Changing a minibinder against a bacterial sorting domain protein

The target is a bacterial secretion system C-terminal sorting domain-containing protein.

Target sequence: MHLTLMDAVGVSDENINPSNYKLYAPYPNPFNPITTIQYQLPERSNVSISIYDMNGRFVKNLINNTQNAGLRSIQWDATNHKALNVTAGVYLYKIEAGTFIDTKKMVLLK

Starting binder: SEAEILFELAEMLDDLIDQGQFDTAKQLFRLFNRMLRDYAKKNGPDEEDVRRGRRIGRRVYRRYKRLQ

Backbone model:
Amino acid sequence: MHLTLMDAVGVSDENINPSNYKLYAPYPNPFNPITTIQYQLPERSNVSISIYDMNGRFVKNLINNTQNAGLRSIQWDATNHKALNVTAGVYLYKIEAGTFIDTKKMVLLK
Amino acid sequence: SEAEILFELAEMLDDLIDQGQFDTAKQLFRLFNRMLRDYAKKNGPDEEDVRRGRRIGRRVYRRYKRLQ
Repeated sequence: MHLTLMDAVGVSDENINPSNYKLYAPYPNPFNPITTIQYQLPERSNVSISIYDMNGRFVKNLINNTQNAGLRSIQWDATNHKALNVTAGVYLYKIEAGTFIDTKKMVLLK
Repeated sequence: SEAEILFELAEMLDDLIDQGQFDTAKQLFRLFNRMLRDYAKKNGPDEEDVRRGRRIGRRVYRRYKRLQ
């Protein structure tokens, strides 16, 4: 068995910077009406997270600022950029953090 | 593609049923069927992915009813 840094410092590693960028699956998924989008930054980065519908139409930018390294999260409450509720369906969330880009899907139920 | 999304929803349906989350599975199944209907309208009833989607829908429905 390979011992990891987590074994050495206990069960929580939230104070230890990740070694890579990653976009996680949202939780809950499916959701109604709030989900949490988790991501990790290995270094201080300019981070943009945007929501699109299935047709690629812009729905909302959740965050666009500089963030320090670490495990990060942000919520989406199923509203668009005009603060209006969107319809049930499949949505995309896209992260841009420096040169890291990733996109995942999430399912809104009503 | 739109068809790939339908099949991903089907996987999610199976997972929800496995976990006993039947109310959530029911709501997701309604969304799946709506999206499948729209896809079939665009692509025709005999399109391969439409037929596959309908087979999946029947399977999910029977599984859901057996496990309640």

All structures and effects on binding described here are computer predictions, and none was measured in the lab.

1. Binder residue L28, in helix 2, rests against the target's L109. What does L28V do? Result: The mutant is less likely to bind, by the model, and cannot be placed confidently on the target. Valine is shorter and branches next to the backbone, so it probably fits this hydrophobic contact less well.

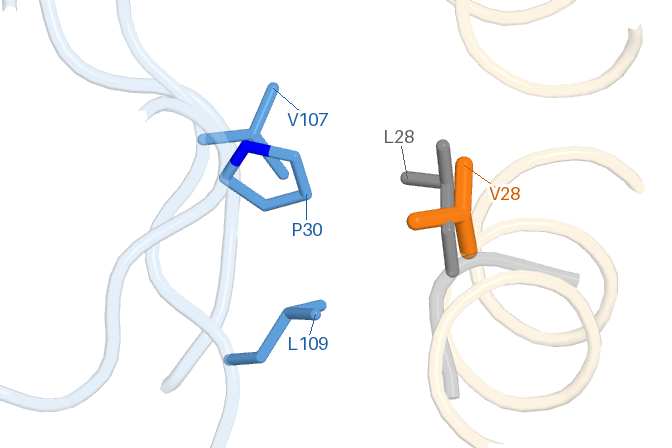
L28V near target P30, V107 and L109, with the old side chain gray, the new one orange and target residues blue. Only one of the repeated predictions is pictured each time, with dashes for its possible hydrogen bonds; the text follows the consensus of the predictions, so the two can differ.

2. The binder's I5, in helix 1, touches target V90 and K105, while L28 meets target L109 and L31 meets target G89. How does I5L+L28M+L31I fare? Result: It underperforms badly in silico, with no reliable bound structure. All three positions stay hydrophobic, which suggests that shape matters too, though no single change can be blamed.

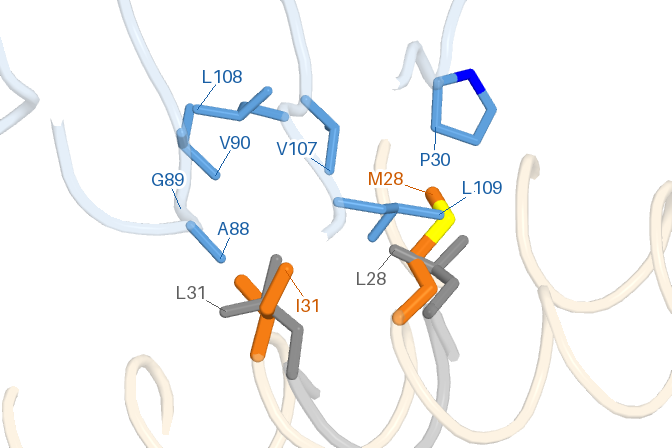
L31I and L28M near target P30, G89, V107 and L109.

3. In binder helix 2, Q27 lies against target L109, and R34 hydrogen-bonds to the backbone of target A88. What follows from Q27N+R34L? Result: The predicted effect is strongly negative, and the binding mode becomes uncertain. Leucine's side chain cannot make that hydrogen bond and asparagine has less reach than glutamine, so either could contribute.

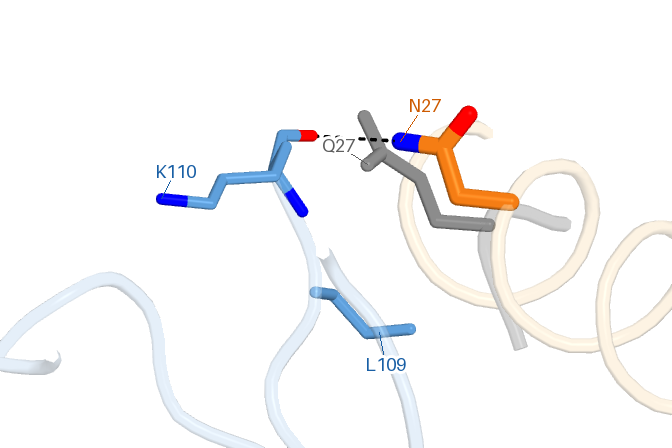
Q27N beside target L109 and K110.

4. L16, in binder helix 1, only grazes target P30. What happens with L16W? Result: This mutant is expected to be a much weaker binder, and the model finds no convincing placement. A light contact need not mean spare room, and the bulky indole may crowd the target's loop or the binder's own helices.

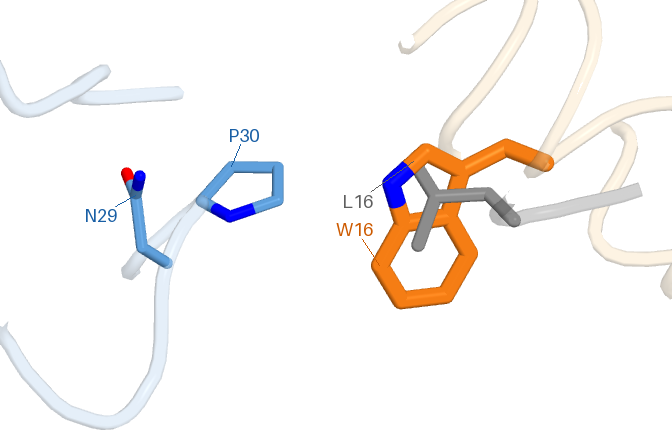
L16W beside target N29 and P30.

5. Binder I5 covers target V90 and K105, and L31 sits against target G89. What is the effect of I5E+L31F? Result: The mutant is far less likely to bind, by the model, and has no dependable docked position. Glutamate puts a charge beside a hydrophobic valine, while the rigid phenyl ring may fit poorly against the target's strand.

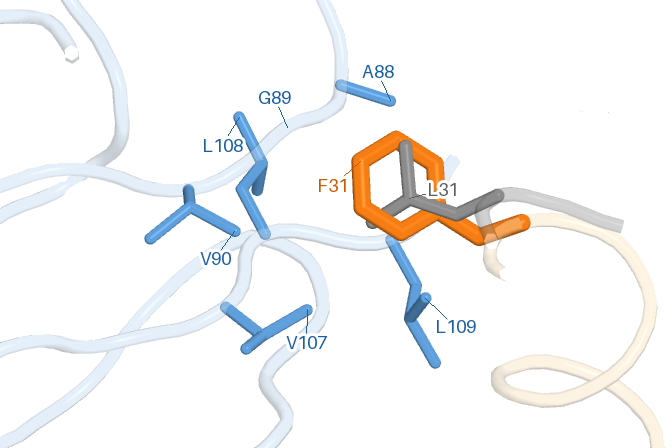
L31F near target A88, G89, V90 and V107.

6. Binder M12, in helix 1, contacts target P30 and V107, with L16 at the edge of that proline. How does M12L+L16E compare? Result: It underperforms by a wide margin in silico, leaving the complex uncertain. Losing methionine's reach or placing a charge near the proline could each be responsible.

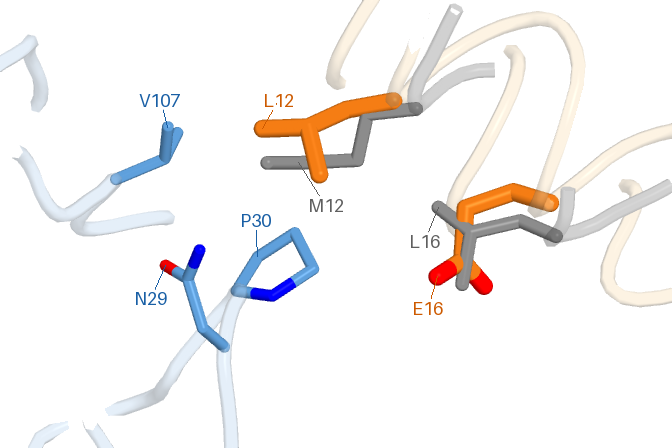
M12L and L16E near target N29, P30 and V107.

7. What does M12I do alone, at the binder's contact with target P30 and V107? Result: A much weaker binder is expected, with no trustworthy placement. Isoleucine here and leucine in the previous mutant are both branched, so the site probably favors methionine's long, flexible chain.

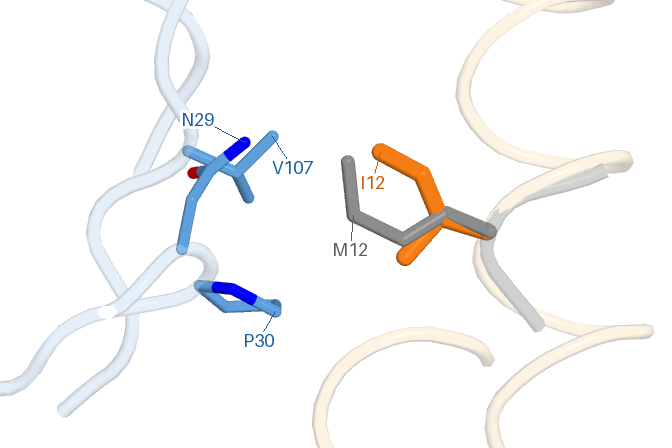
M12I near target N29, P30 and V107.

8. Binder L31 lies against G89, a target strand residue with no side chain. What does L31M change? Result: The predicted effect is neutral, and the change is not kept. M31 touches target A88, G89 and V107, and binder E8 adds packing against target K105, but L28 loses target L109. The gains and the loss may cancel.

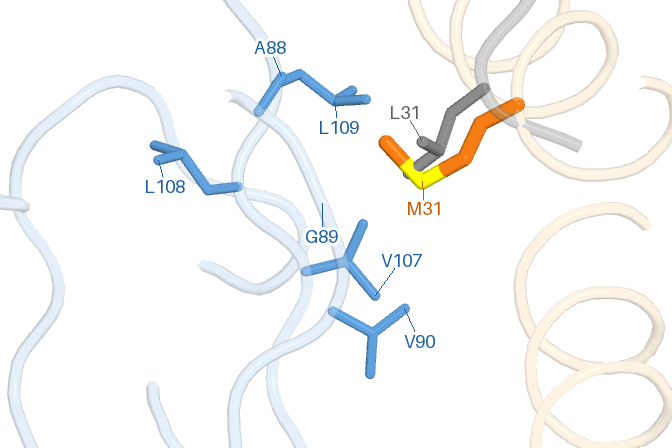
L31M near target A88, G89, V107 and L109.

9. Binder L16 brushes target P30, L28 touches target L109, and R34 bonds to the target's A88 backbone. What comes of L16I+L28F+R34K? Result: The mutant is much less likely to bind, by the model, which cannot settle on a complex. Each change keeps the chemical class but alters shape or reach, and their effects cannot be separated.

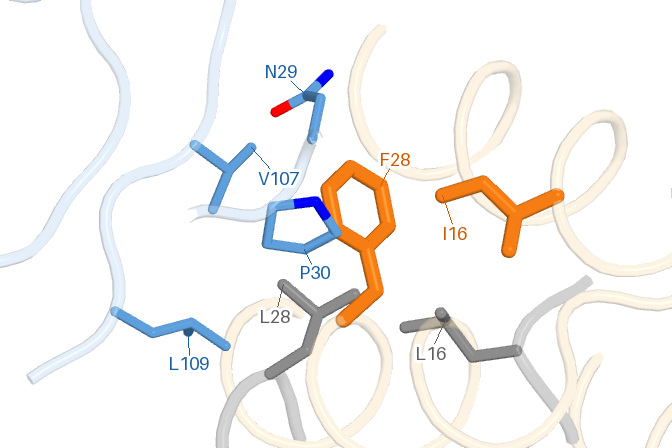
L28F and L16I near target P30, V107 and L109.

10. V50, in binder helix 3, makes no lasting contact with the target. What does V50A do? Result: It outperforms the starting binder in silico and becomes the best design so far. A50 is also away from the target, so contacts do not explain the gain. Alanine favors helices more than valine does and may steady the fold.

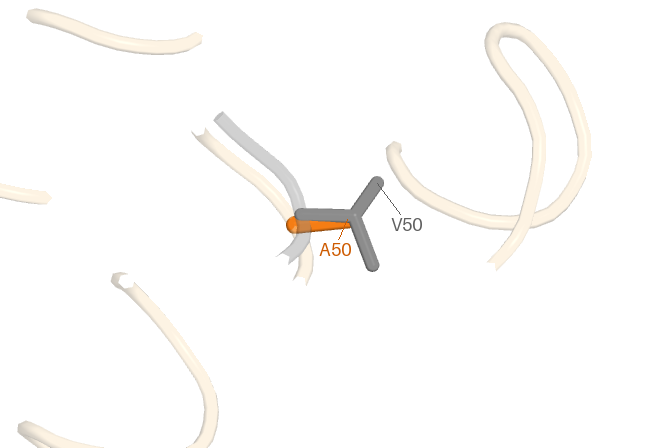
V50A, with no target residue close enough to be drawn.

11. Binder E8, in helix 1, forms a salt bridge with target K105, and T24, in helix 2, skims target L109. How does E8Q+T24S fare? Result: The predicted effect is strongly negative. S24 keeps its faint contact, while neutral Q8 hardly reaches the lysine. The lost charge pair is the likelier cause, though it is not tested alone.

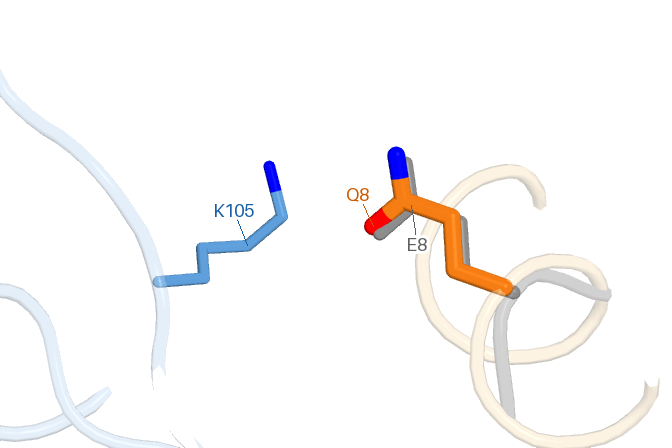
E8Q beside target K105.

12. Binder L16 lightly touches target P30, and Q27 leans on target L109. What happens with L16A+Q27D? Result: The mutant is expected to be a far weaker binder. A16 loses the proline, while D27 still meets L109. Removing hydrophobic cover could hurt, as could an acid near the target chain's C-terminus.

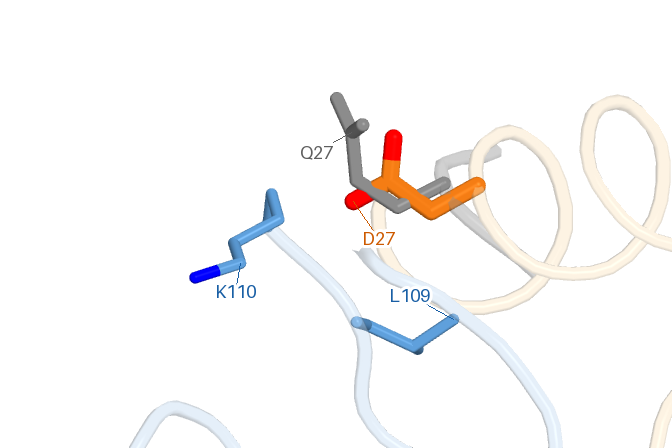
Q27D beside target L109 and K110.

13. Q21 sits in a binder loop, with no regular target contact. What is the effect of Q21R? Result: It performs about the same in silico and is set aside. R21 stays clear of the target too. Binder Q27 gains a hydrogen bond to the backbone of target K110, without evident benefit.

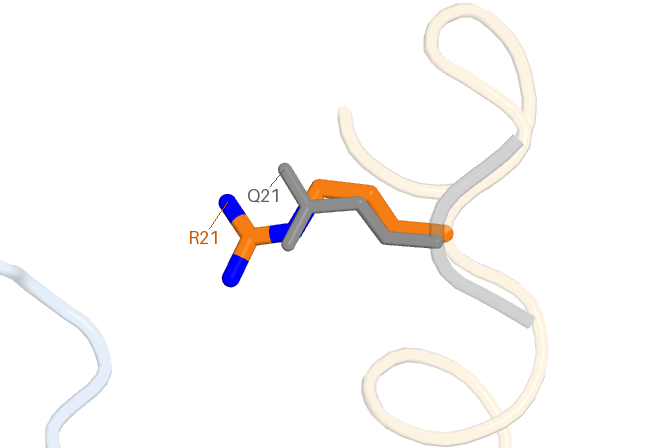
Q21R, with no target residue within drawing range.

14. In binder helix 1, E2 has no stable target contact, L9 now touches target V90 and V107, and L16 grazes target P30. What does E2A+L9K+L16H do? Result: It is far less likely to bind, by the model, and no confident complex emerges. Burying a lysine against two valines is a plausible cause, but the other changes may contribute.

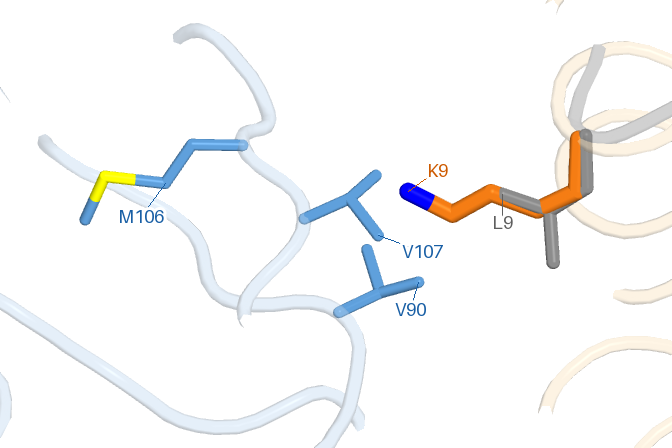
L9K, laid onto the earlier design's pose, near target V90, M106 and V107.

15. Binder L16 borders target P30, and M35, in helix 2, rests against target V90. How does L16F+M35S compare? Result: The mutant underperforms heavily in silico, with its position on the target unresolved. Phenylalanine may crowd the site, as suspected for tryptophan, while small, polar serine would give up a hydrophobic contact.

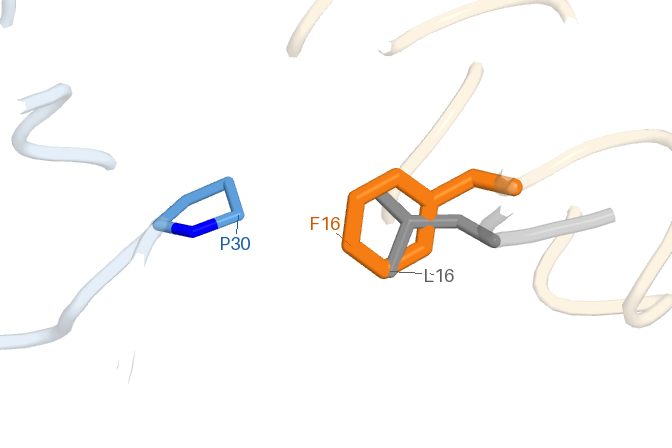
L16F beside target P30.

16. Binder Q27 touches target L109, while G53, in helix 3, has no persistent target contact. What follows from Q27R+G53I? Result: A stronger binder is expected, and both changes join the best design so far. R27 keeps the L109 contact and I53 stays off the target, while binder E2 and L16 now pack against target M54 and P30, respectively. Arginine's length and charge may suit the target's C-terminus, or replacing glycine may stiffen helix 3.

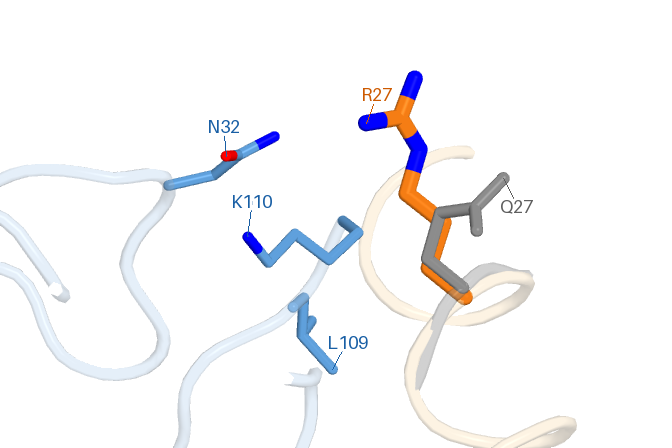
Q27R near target N32, L109 and K110.

17. Binder E2 now touches target M54, and R34 still bonds to the target's A88 backbone. What does E2W+R34I do? Result: The predicted effect is large and negative. W2 keeps the M54 contact and binder I5 joins it, but I34 loses touch with the target. The missing hydrogen bond is a likely cause, consistent with the other R34 mutants, although each carries additional changes.

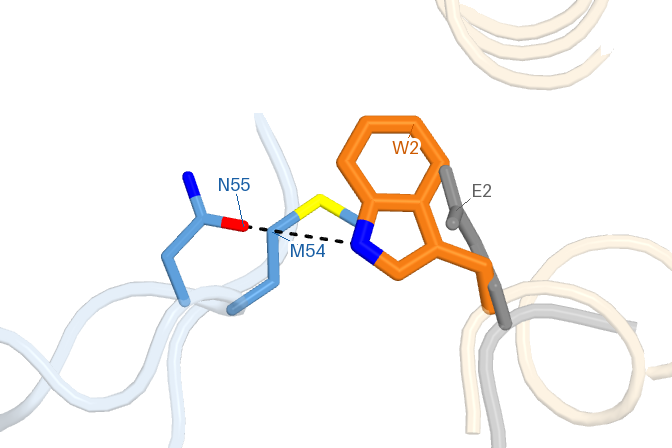
E2W beside target M54 and N55.

18. Binder M35 now contacts target M54 and V90, while Q21 and helix 2's D38 have no steady partner on the target. How does Q21R+M35L+D38N fare? Result: It is more likely to bind, by the model, and all three changes are carried forward. L35 keeps only M54, binder E2 loses that residue, and R21 and N38 make no lasting contact, so contacts do not explain the gain. Q21R was neutral earlier, which points tentatively to the other two changes.

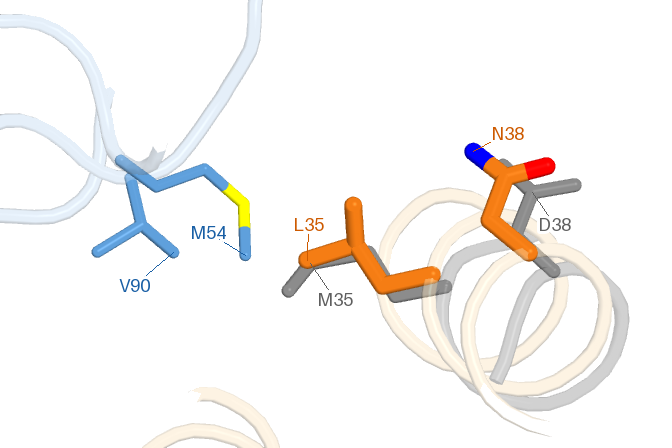
M35L and D38N near target M54 and V90.

19. Binder L28 still rests against target L109. What happens with L28I? Result: The mutant is expected to be a much weaker binder and is dropped. I28 touches target P30 as well as L109, and binder M12 reaches target N29, but L31 loses target L109 and R34 loses its bond to target A88. As with valine, branching next to the backbone seems to fit poorly, here perhaps shifting helix 2.

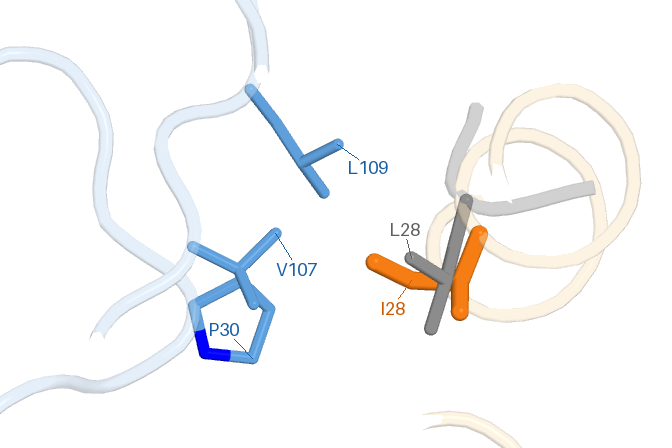
L28I near target P30, V107 and L109.

The best design overall is mutant 18, which carries Q21R+Q27R+M35L+D38N+V50A+G53I. It far outperforms the starting binder in silico, and its interface is predicted with confidence.

Final binder: SEAEILFELAEMLDDLIDQGRFDTAKRLFRLFNRLLRNYAKKNGPDEEDARRIRRIGRRVYRRYKRLQ

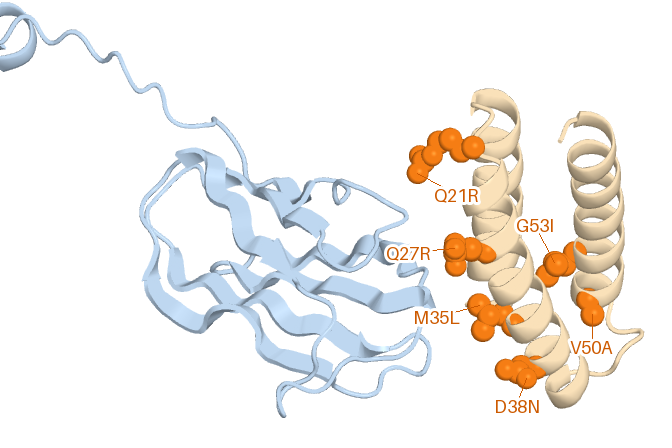
The final complex, with the target pale blue, the binder pale orange and side chains that differ from the start as orange spheres.

For this target, the predictions favor closely fitted hydrophobic side chains from binder helices 1 and 2. I5 and L9 cover target V90, I5 and L35 meet target M54, and flexible M12 spans target P30 and V107. Leucine suits position 28 against target L109, and either leucine or methionine suits position 31 over target G89. Three charged binder residues complete the interface: E8 pairs with target K105, R34 bonds to the backbone of target A88, and R27, in the final model, packs against target K110 and bonds to its backbone.

The predictions argue against isoleucine at binder position 12, valine or isoleucine at 28, and tryptophan at 16, where every mutant replacing leucine fares poorly. Evidence from combined changes also discourages charges at 5 and 9, short side chains at 27, serine at 35, and the loss of E8 or R34. Away from the interface, alanine at 50 is favored, possibly because it supports the binder's own fold.